# Changing a nanobody's interface with a four-helix bundle protein

Target, a four-helix bundle protein from the Patescibacteria group: MIYDVTDPDVYNRAVKALKLVYNLEKQIPNSHFKLRVQLTSAAEGIPAHLAEGFAKRRFVKEWKRFLEIAMGSSDEVITHARVIEILAAHAQYIDKALCQKVIDEYKIISKQINKLRNNWIDYNKK

Starting nanobody (VHH): QVQLVESGGGLVQAGGSLRLSCAASGSIANVILAGWYRQAPGKQRELVAAIFRKSNTHYADSVKGRFTLSRDNAKNTVYLQMNSLKPEDTAVYYCNVEDDPDYWGQGTQVTVSS

A model of the two together, with the target as the first chain:
Amino acid sequence: MIYDVTDPDVYNRAVKALKLVYNLEKQIPNSHFKLRVQLTSAAEGIPAHLAEGFAKRRFVKEWKRFLEIAMGSSDEVITHARVIEILAAHAQYIDKALCQKVIDEYKIISKQINKLRNNWIDYNKK
Amino acid sequence: QVQLVESGGGLVQAGGSLRLSCAASGSIANVILAGWYRQAPGKQRELVAAIFRKSNTHYADSVKGRFTLSRDNAKNTVYLQMNSLKPEDTAVYYCNVEDDPDYWGQGTQVTVSS
Repeated sequence: MIYDVTDPDVYNRAVKALKLVYNLEKQIPNSHFKLRVQLTSAAEGIPAHLAEGFAKRRFVKEWKRFLEIAMGSSDEVITHARVIEILAAHAQYIDKALCQKVIDEYKIISKQINKLRNNWIDYNKK
Repeated sequence: QVQLVESGGGLVQAGGSLRLSCAASGSIANVILAGWYRQAPGKQRELVAAIFRKSNTHYADSVKGRFTLSRDNAKNTVYLQMNSLKPEDTAVYYCNVEDDPDYWGQGTQVTVSS
């Protein structure tokens, strides 16, 4: 639990969600290795950008910039998961239900980041 | 429980280099992430660099191109190679491993003189 380095709710959710992504990544064959790398790169970027931005949260413009980057990465995870879901329709080795779990989780993460960006109040004044 | 032991800090002149090491008492091969934070006096602790399970590596903008994070899973050790050091890099550097729960080192002082 890291209260002094990032917002615990969205950061912790993004870290926990990586376990779903790693489980999905294991099912993607080497013939689609680029998609596999893109999925994990986008997902792993989310907590990294949240943590970096939170340290700069007193500078609202910088904090919102990192939130925008993290949200874009979350939307990329959703896009990649939808492509993998299409592959799952034609490949029995990919769990379609896991694709949907990843999509649903990152939709929540994107909404939480967007809400945090839109509603941010400077911690120094409180 | 995983214990983290940092080493390699010290005093160095601007433009110099240091290599920080973080030795873990247990396996770090399947942790979610491992990395370094730093805290200067009167400032908030900030992320410096993190390496994730799939080896994607993130660097704070202030250190990109100067610092290199690496991981040796056989030695359960994370390294931070810090080159072209500046006085503004002066801080206590903390090793961090996230694998539910989080683990933190005690910190190692890096001081960069003009």

The site is mostly helical. Binder I32 in CDR1 lies on target V15, L18 and K19, and E98 in CDR3 meets target Y11. CDR2 spans the target from Y22 and E25 across E44 to E52, while the framework reaches target V5, A51, E52, R57 and R65.

Residues are numbered sequentially along each chain, with no antibody scheme. All structures, and all verdicts on whether binding rises, falls or holds, are computed rather than measured. Each candidate is built from and compared with the reference, the best design so far.

## 1. K54R and S55Y

Both changes are in CDR2. K54 rests on target Y22, T40 and E44, with a salt bridge to E25 and a backbone hydrogen bond to E44. S55 has no stable contact.

The pair gives a large predicted gain and becomes the reference. R54 keeps the salt bridge and backbone bond, although it sits near the like charge of target R36. Y55 covers target V37, T40 and S41 and hydrogen bonds to E25, with a backbone bond to E44. Binder N56 trades its bonds to target S41 and E44 for a backbone bond to E44, and binder D100 reaches target K16. The added aromatic surface plausibly helps, but neither change is tested alone here.

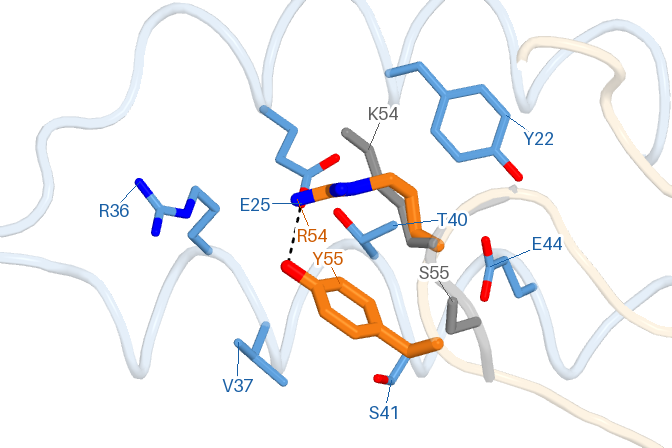
K54R and S55Y, with old side chains in gray, new ones in orange, and target residues including E25, V37, T40 and E44 in blue. Throughout, dashed lines are the polar contacts of just the one model drawn; only those that persist from model to model count as bonds in the text.

## 2. I32L, N56R and E98F

In the reference, I32 touches target V15, L18, K19 and Y22. N56 in CDR2 lies against target E44, and E98 contacts and hydrogen bonds to target Y11.

A large predicted loss follows, so the reference stays. The candidate cannot be placed reliably on the target, which leaves no contacts to show which change is responsible.

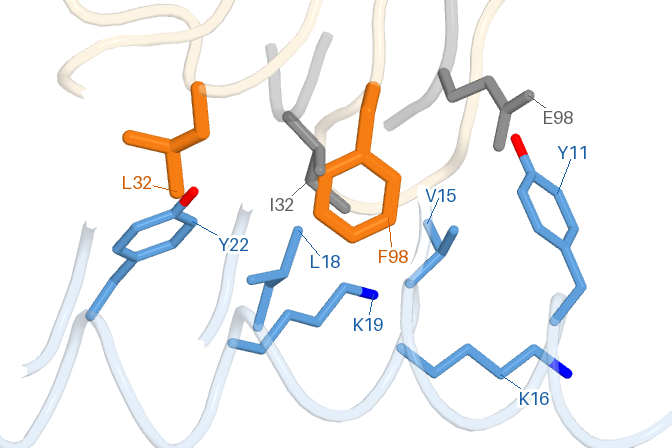
I32L and E98F beside target Y11, V15, K16, L18, K19 and Y22.

## 3. R53L

R53 in CDR2 leans on target Y22. Leucine replaces its long, charged side chain with a branched hydrocarbon.

This change alone brings a large predicted loss. No dependable pose emerges, but the result suggests that hydrophobic bulk cannot stand in for arginine beside this ring.

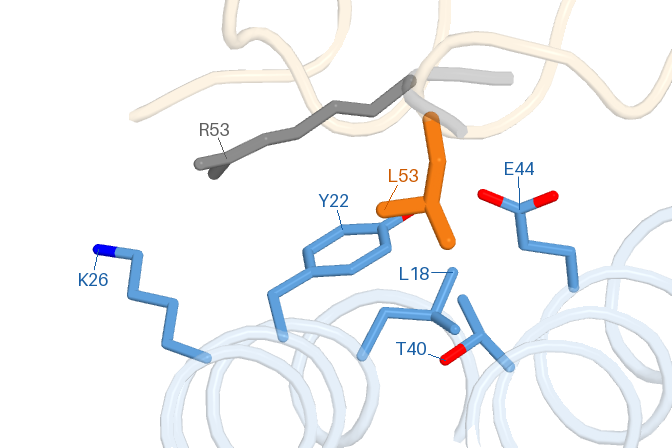
R53L laid onto the reference pose, near target L18, Y22, K26 and E44.

## 4. I32F, R53Y and Y55F

Aromatic rings replace I32, on the target patch from V15 to Y22, and R53, on target Y22. Y55 gives up the hydroxyl suited to its hydrogen bond with target E25.

The predicted loss is large, and the binding mode is uncertain. Crowding around target Y22, removal of the arginine and the missing hydroxyl are all possible causes.

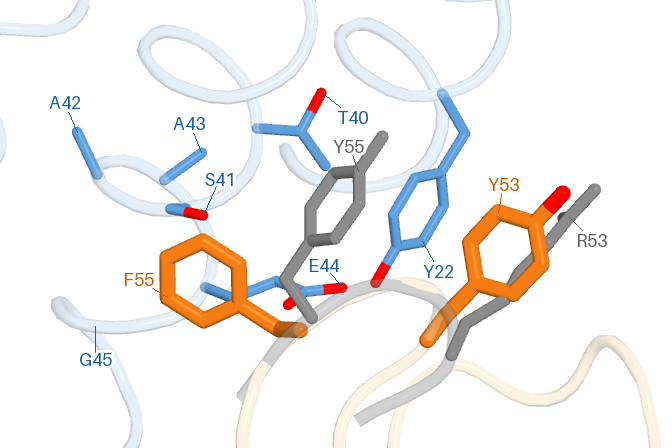
Y55F and R53Y laid onto the reference pose, with target Y22, T40, S41 and E44.

## 5. R53P, R54N and D99L

Both arginines touch target Y22, and R54 also pairs with target E25. D99 in CDR3 only grazes target K19.

This candidate shows a large predicted loss and has no trustworthy pose. Removing positive charge near target E25 and E44 may be costly, and proline may distort CDR2, but these effects cannot be separated.

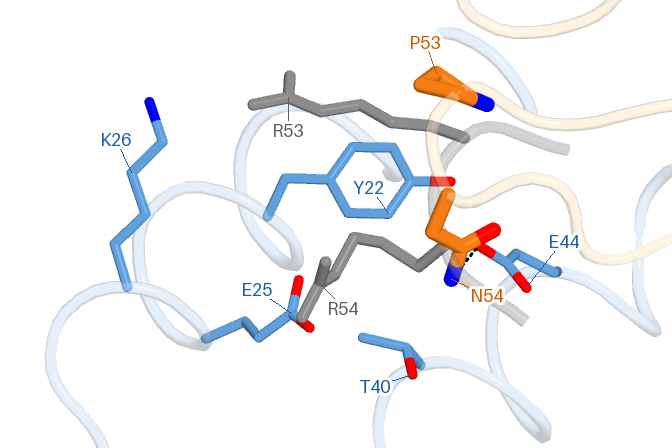
R54N and R53P near target Y22, E25, K26, T40 and E44.

## 6. E98F

The CDR3 change from candidate 2 now appears alone, removing the glutamate that hydrogen bonds to target Y11.

Predicted binding is essentially unchanged, and the change is not kept. F98 settles on target V15 and K16, and binder L33 also meets V15. The new nonpolar contact seems to roughly repay the lost interaction with Y11.

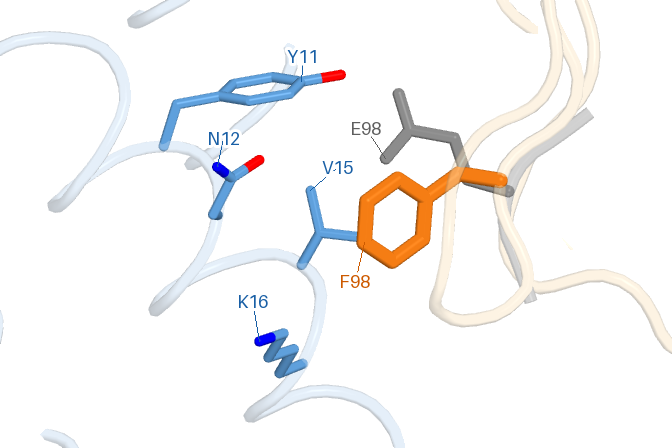
E98F with target Y11, N12, V15 and K16.

## 7. R53S

Small, polar serine replaces the arginine that rests on target Y22.

The result is a large predicted loss. S53 still touches Y22, but binder I32 loses that ring and binder D100 leaves target K16. Since leucine also fares poorly, arginine's reach or charge may help seat the loops in a way that simply touching Y22 does not.

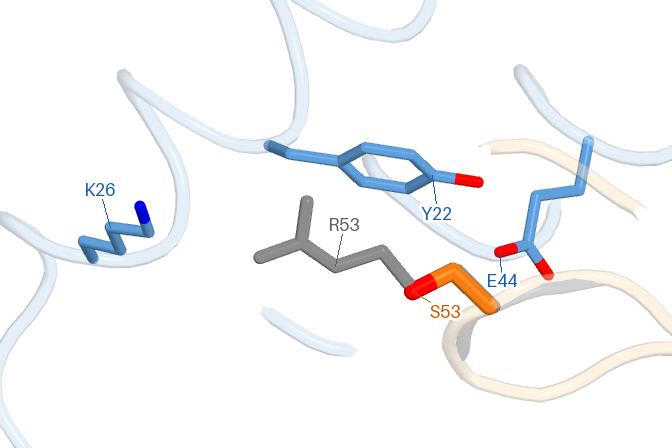
R53S beside target Y22, K26 and E44.

## 8. I32P and D100E

I32 spans target V15, L18, K19 and Y22, while D100 in CDR3 touches target K16.

Together the changes produce a predicted loss. E100 stays on K16, whereas P32 keeps V15, L18 and K19 but no longer reaches Y22. Proline's shorter reach or rigid backbone is the likelier cause, though it is not isolated.

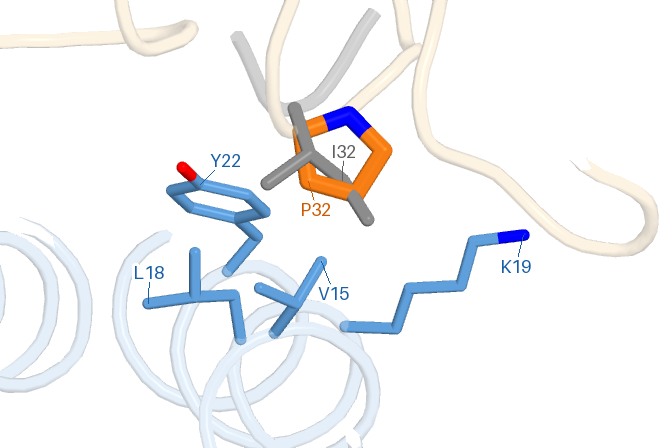
I32P against target V15, L18, K19 and Y22.

## 9. Y55N

Y55 lies across target V37, T40 and S41 and bonds to E25 and E44. Asparagine can also form hydrogen bonds but is much shorter.

The substitution carries a large predicted loss. N55 makes no lasting contact. Binder I32 also loses target Y22, binder R54 loses target T40, and binder N56 loses its backbone bond to target E44. The tyrosine therefore appears to steady its neighbours as well as supplying contacts.

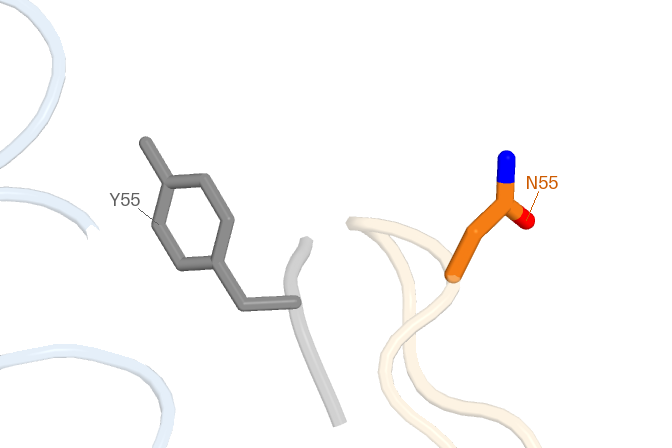
Y55N with the reference binder laid onto the candidate's pose, and no target residue drawn.

## 10. L33K, R54T and D99L

L33 in CDR1 brushes target Y11, as D99 does target K19. R54 lies along target Y22, E25 and T40 and forms the salt bridge to E25.

The set leads to a large predicted loss. T54 touches target T40 and hydrogen bonds to E44, but the salt bridge is gone, and binder Y55 loses target E25 and V37. Binder N56 gains a bond to E44, K33 remains marginal, and L99 has no steady partner. Disruption around target E25 is the most plausible explanation.

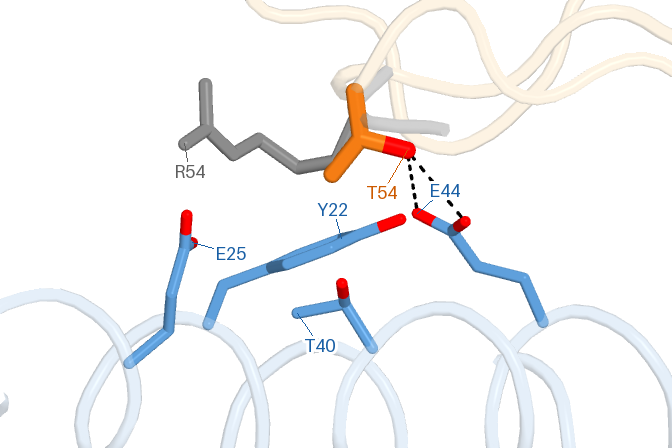
R54T among target Y22, E25, T40 and E44.

## 11. Y55N and N56K

Y55, which links target E25 to the surface around T40, becomes asparagine. N56, on target E44, becomes lysine.

A large predicted loss results, with no reliable placement on the target. A positive charge next to E44 apparently does not make up for the missing tyrosine.

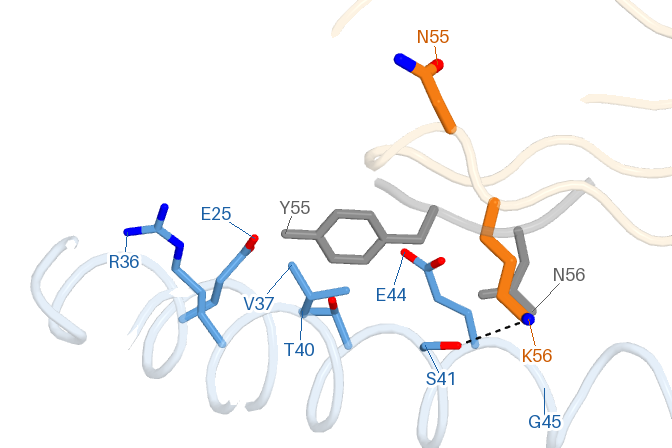
N56K and Y55N near target E25, V37, T40, S41 and E44.

## 12. Y55G

Glycine removes the whole side chain that covers target V37, T40 and S41 and bonds to E25.

The predicted loss is again large, and the pose is unresolved. Lost packing and a more flexible CDR2 are both reasonable explanations.

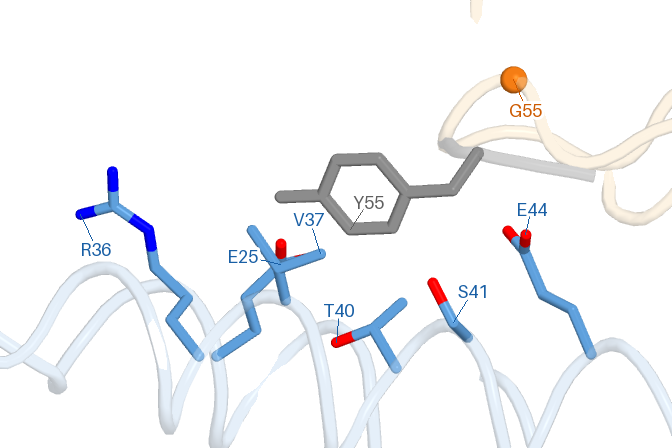
Y55G laid onto the reference pose, with target E25, V37, T40, S41 and E44.

## 13. L33V

L33 in CDR1 makes only glancing contact with target Y11. Valine is smaller and branches closer to the backbone.

This yields a predicted gain, and the candidate becomes the reference. V33 has no persistent target contact, so the contacts do not explain the result. An effect on the shape of CDR1 is possible.

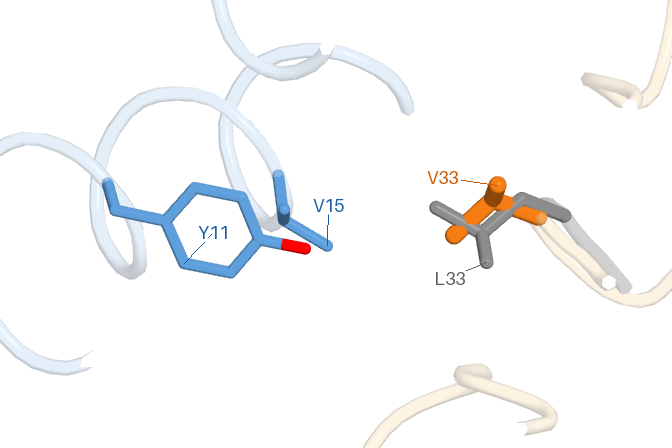
L33V with target Y11 and V15.

## 14. I32H, F52Y and Y103I

I32 sits on target V15, L18, K19 and Y22. F52 in CDR2 nestles against target L18, E44, P47 and A48. Y103 in CDR3 has no regular target partner.

Against the new reference, the predicted loss is large, and no convincing pose is found. H32 and Y52 both bring polar groups to largely nonpolar contacts, which may be unfavorable, but no single change can be blamed.

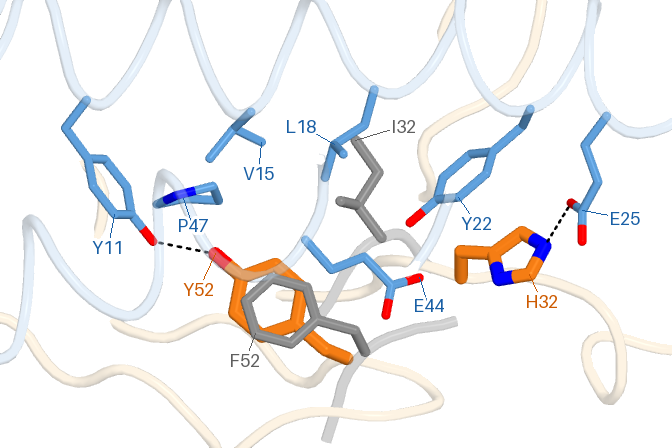
F52Y and I32H near target V15, L18, Y22, E44 and P47.

## 15. I32L, E98F and D102E

I32 again starts on the target patch from V15 to Y22, and E98 on target Y11. D102 in CDR3 makes no consistent contact.

The combination earns a predicted gain and is carried forward as the reference. L32 holds target V15, K19 and Y22 but releases L18. F98 spreads over target Y11, N12, V15 and K16, while E102 just skims Y11. Binder D100 gains a salt bridge to target K16, and binder N56 a hydrogen bond to the backbone of target S41.

Broader coverage of this helix may explain the gain, though E98F alone is neutral in candidate 6. Candidate 2 shares I32L and E98F, which casts suspicion on its N56R, but it also lacks L33V and D102E.

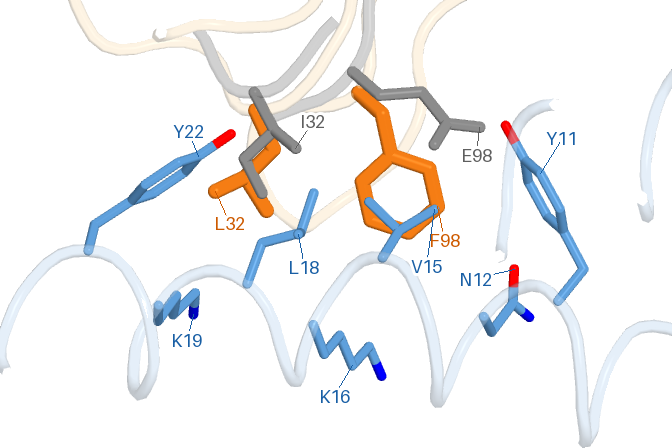
I32L and E98F along target Y11, N12, V15, K16, K19 and Y22.

## 16. Y55G, N56R and D100E

Y55 now covers target E25, V37 and T40, with bonds to E25 and E44. N56 bonds to target S41 and E44, and D100 forms salt bridges with target K16 and K19.

The outcome is a predicted loss, and the reference stands. G55 has no stable contact. R56 lies on S41 and E44 and hydrogen bonds to S41, but lacks the backbone bond to E44. E100 touches both lysines yet pairs only with K19. Given candidate 12, the missing tyrosine probably contributes.

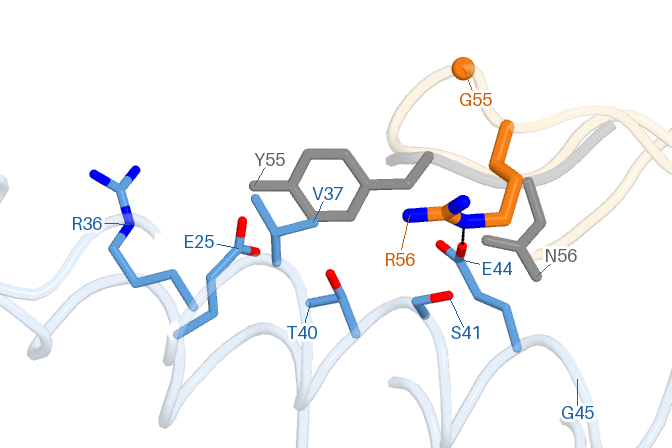
N56R and Y55G beside target E25, V37, T40, S41 and E44.

## Final design and what the target favors

Candidate 15 is the best overall, with a large predicted gain over the start. It carries I32L, L33V, K54R, S55Y, E98F and D102E.

Final sequence: QVQLVESGGGLVQAGGSLRLSCAASGSIANVLVAGWYRQAPGKQRELVAAIFRRYNTHYADSVKGRFTLSRDNAKNTVYLQMNSLKPEDTAVYYCNVFDDPEYWGQGTQVTVSS

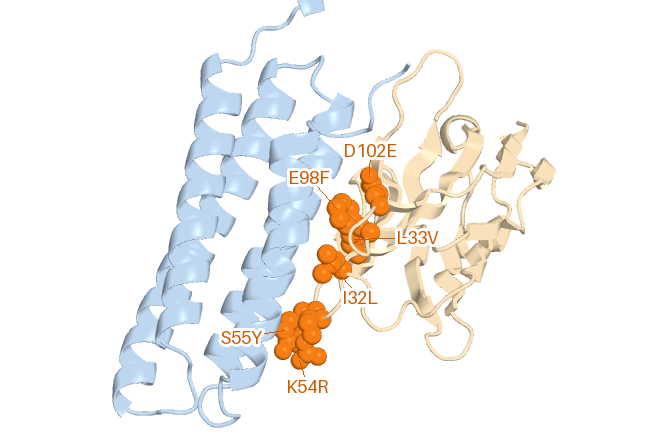
The final complex, with the target in pale blue, the binder in pale orange and side chains that differ from the start as orange spheres.

The predictions favor an interface centred on CDR2. Binder position 53 prefers arginine against target Y22. Position 54 suits a long cation that reaches target E25, and position 55 a tyrosine that bonds to E25 while covering V37 and T40. In the modelled complex, binder F52 occupies the target's L18, P47 and A48 patch, and binder N56, H58 and Q44 hydrogen bond to target E44, E52 and R57, respectively.

Along the target helix from Y11 to Y22, the favored combination has a branched aliphatic residue at binder position 32, valine at 33, phenylalanine at 98, and aspartate at 100 facing target K16 and K19. Among these, only L33V shows a predicted gain by itself.

The predictions most clearly disfavor leucine or serine at binder position 53 and asparagine or glycine at 55. Short neutral residues at 54, and proline, histidine or phenylalanine at 32, also look best avoided, although that evidence comes only from combined changes.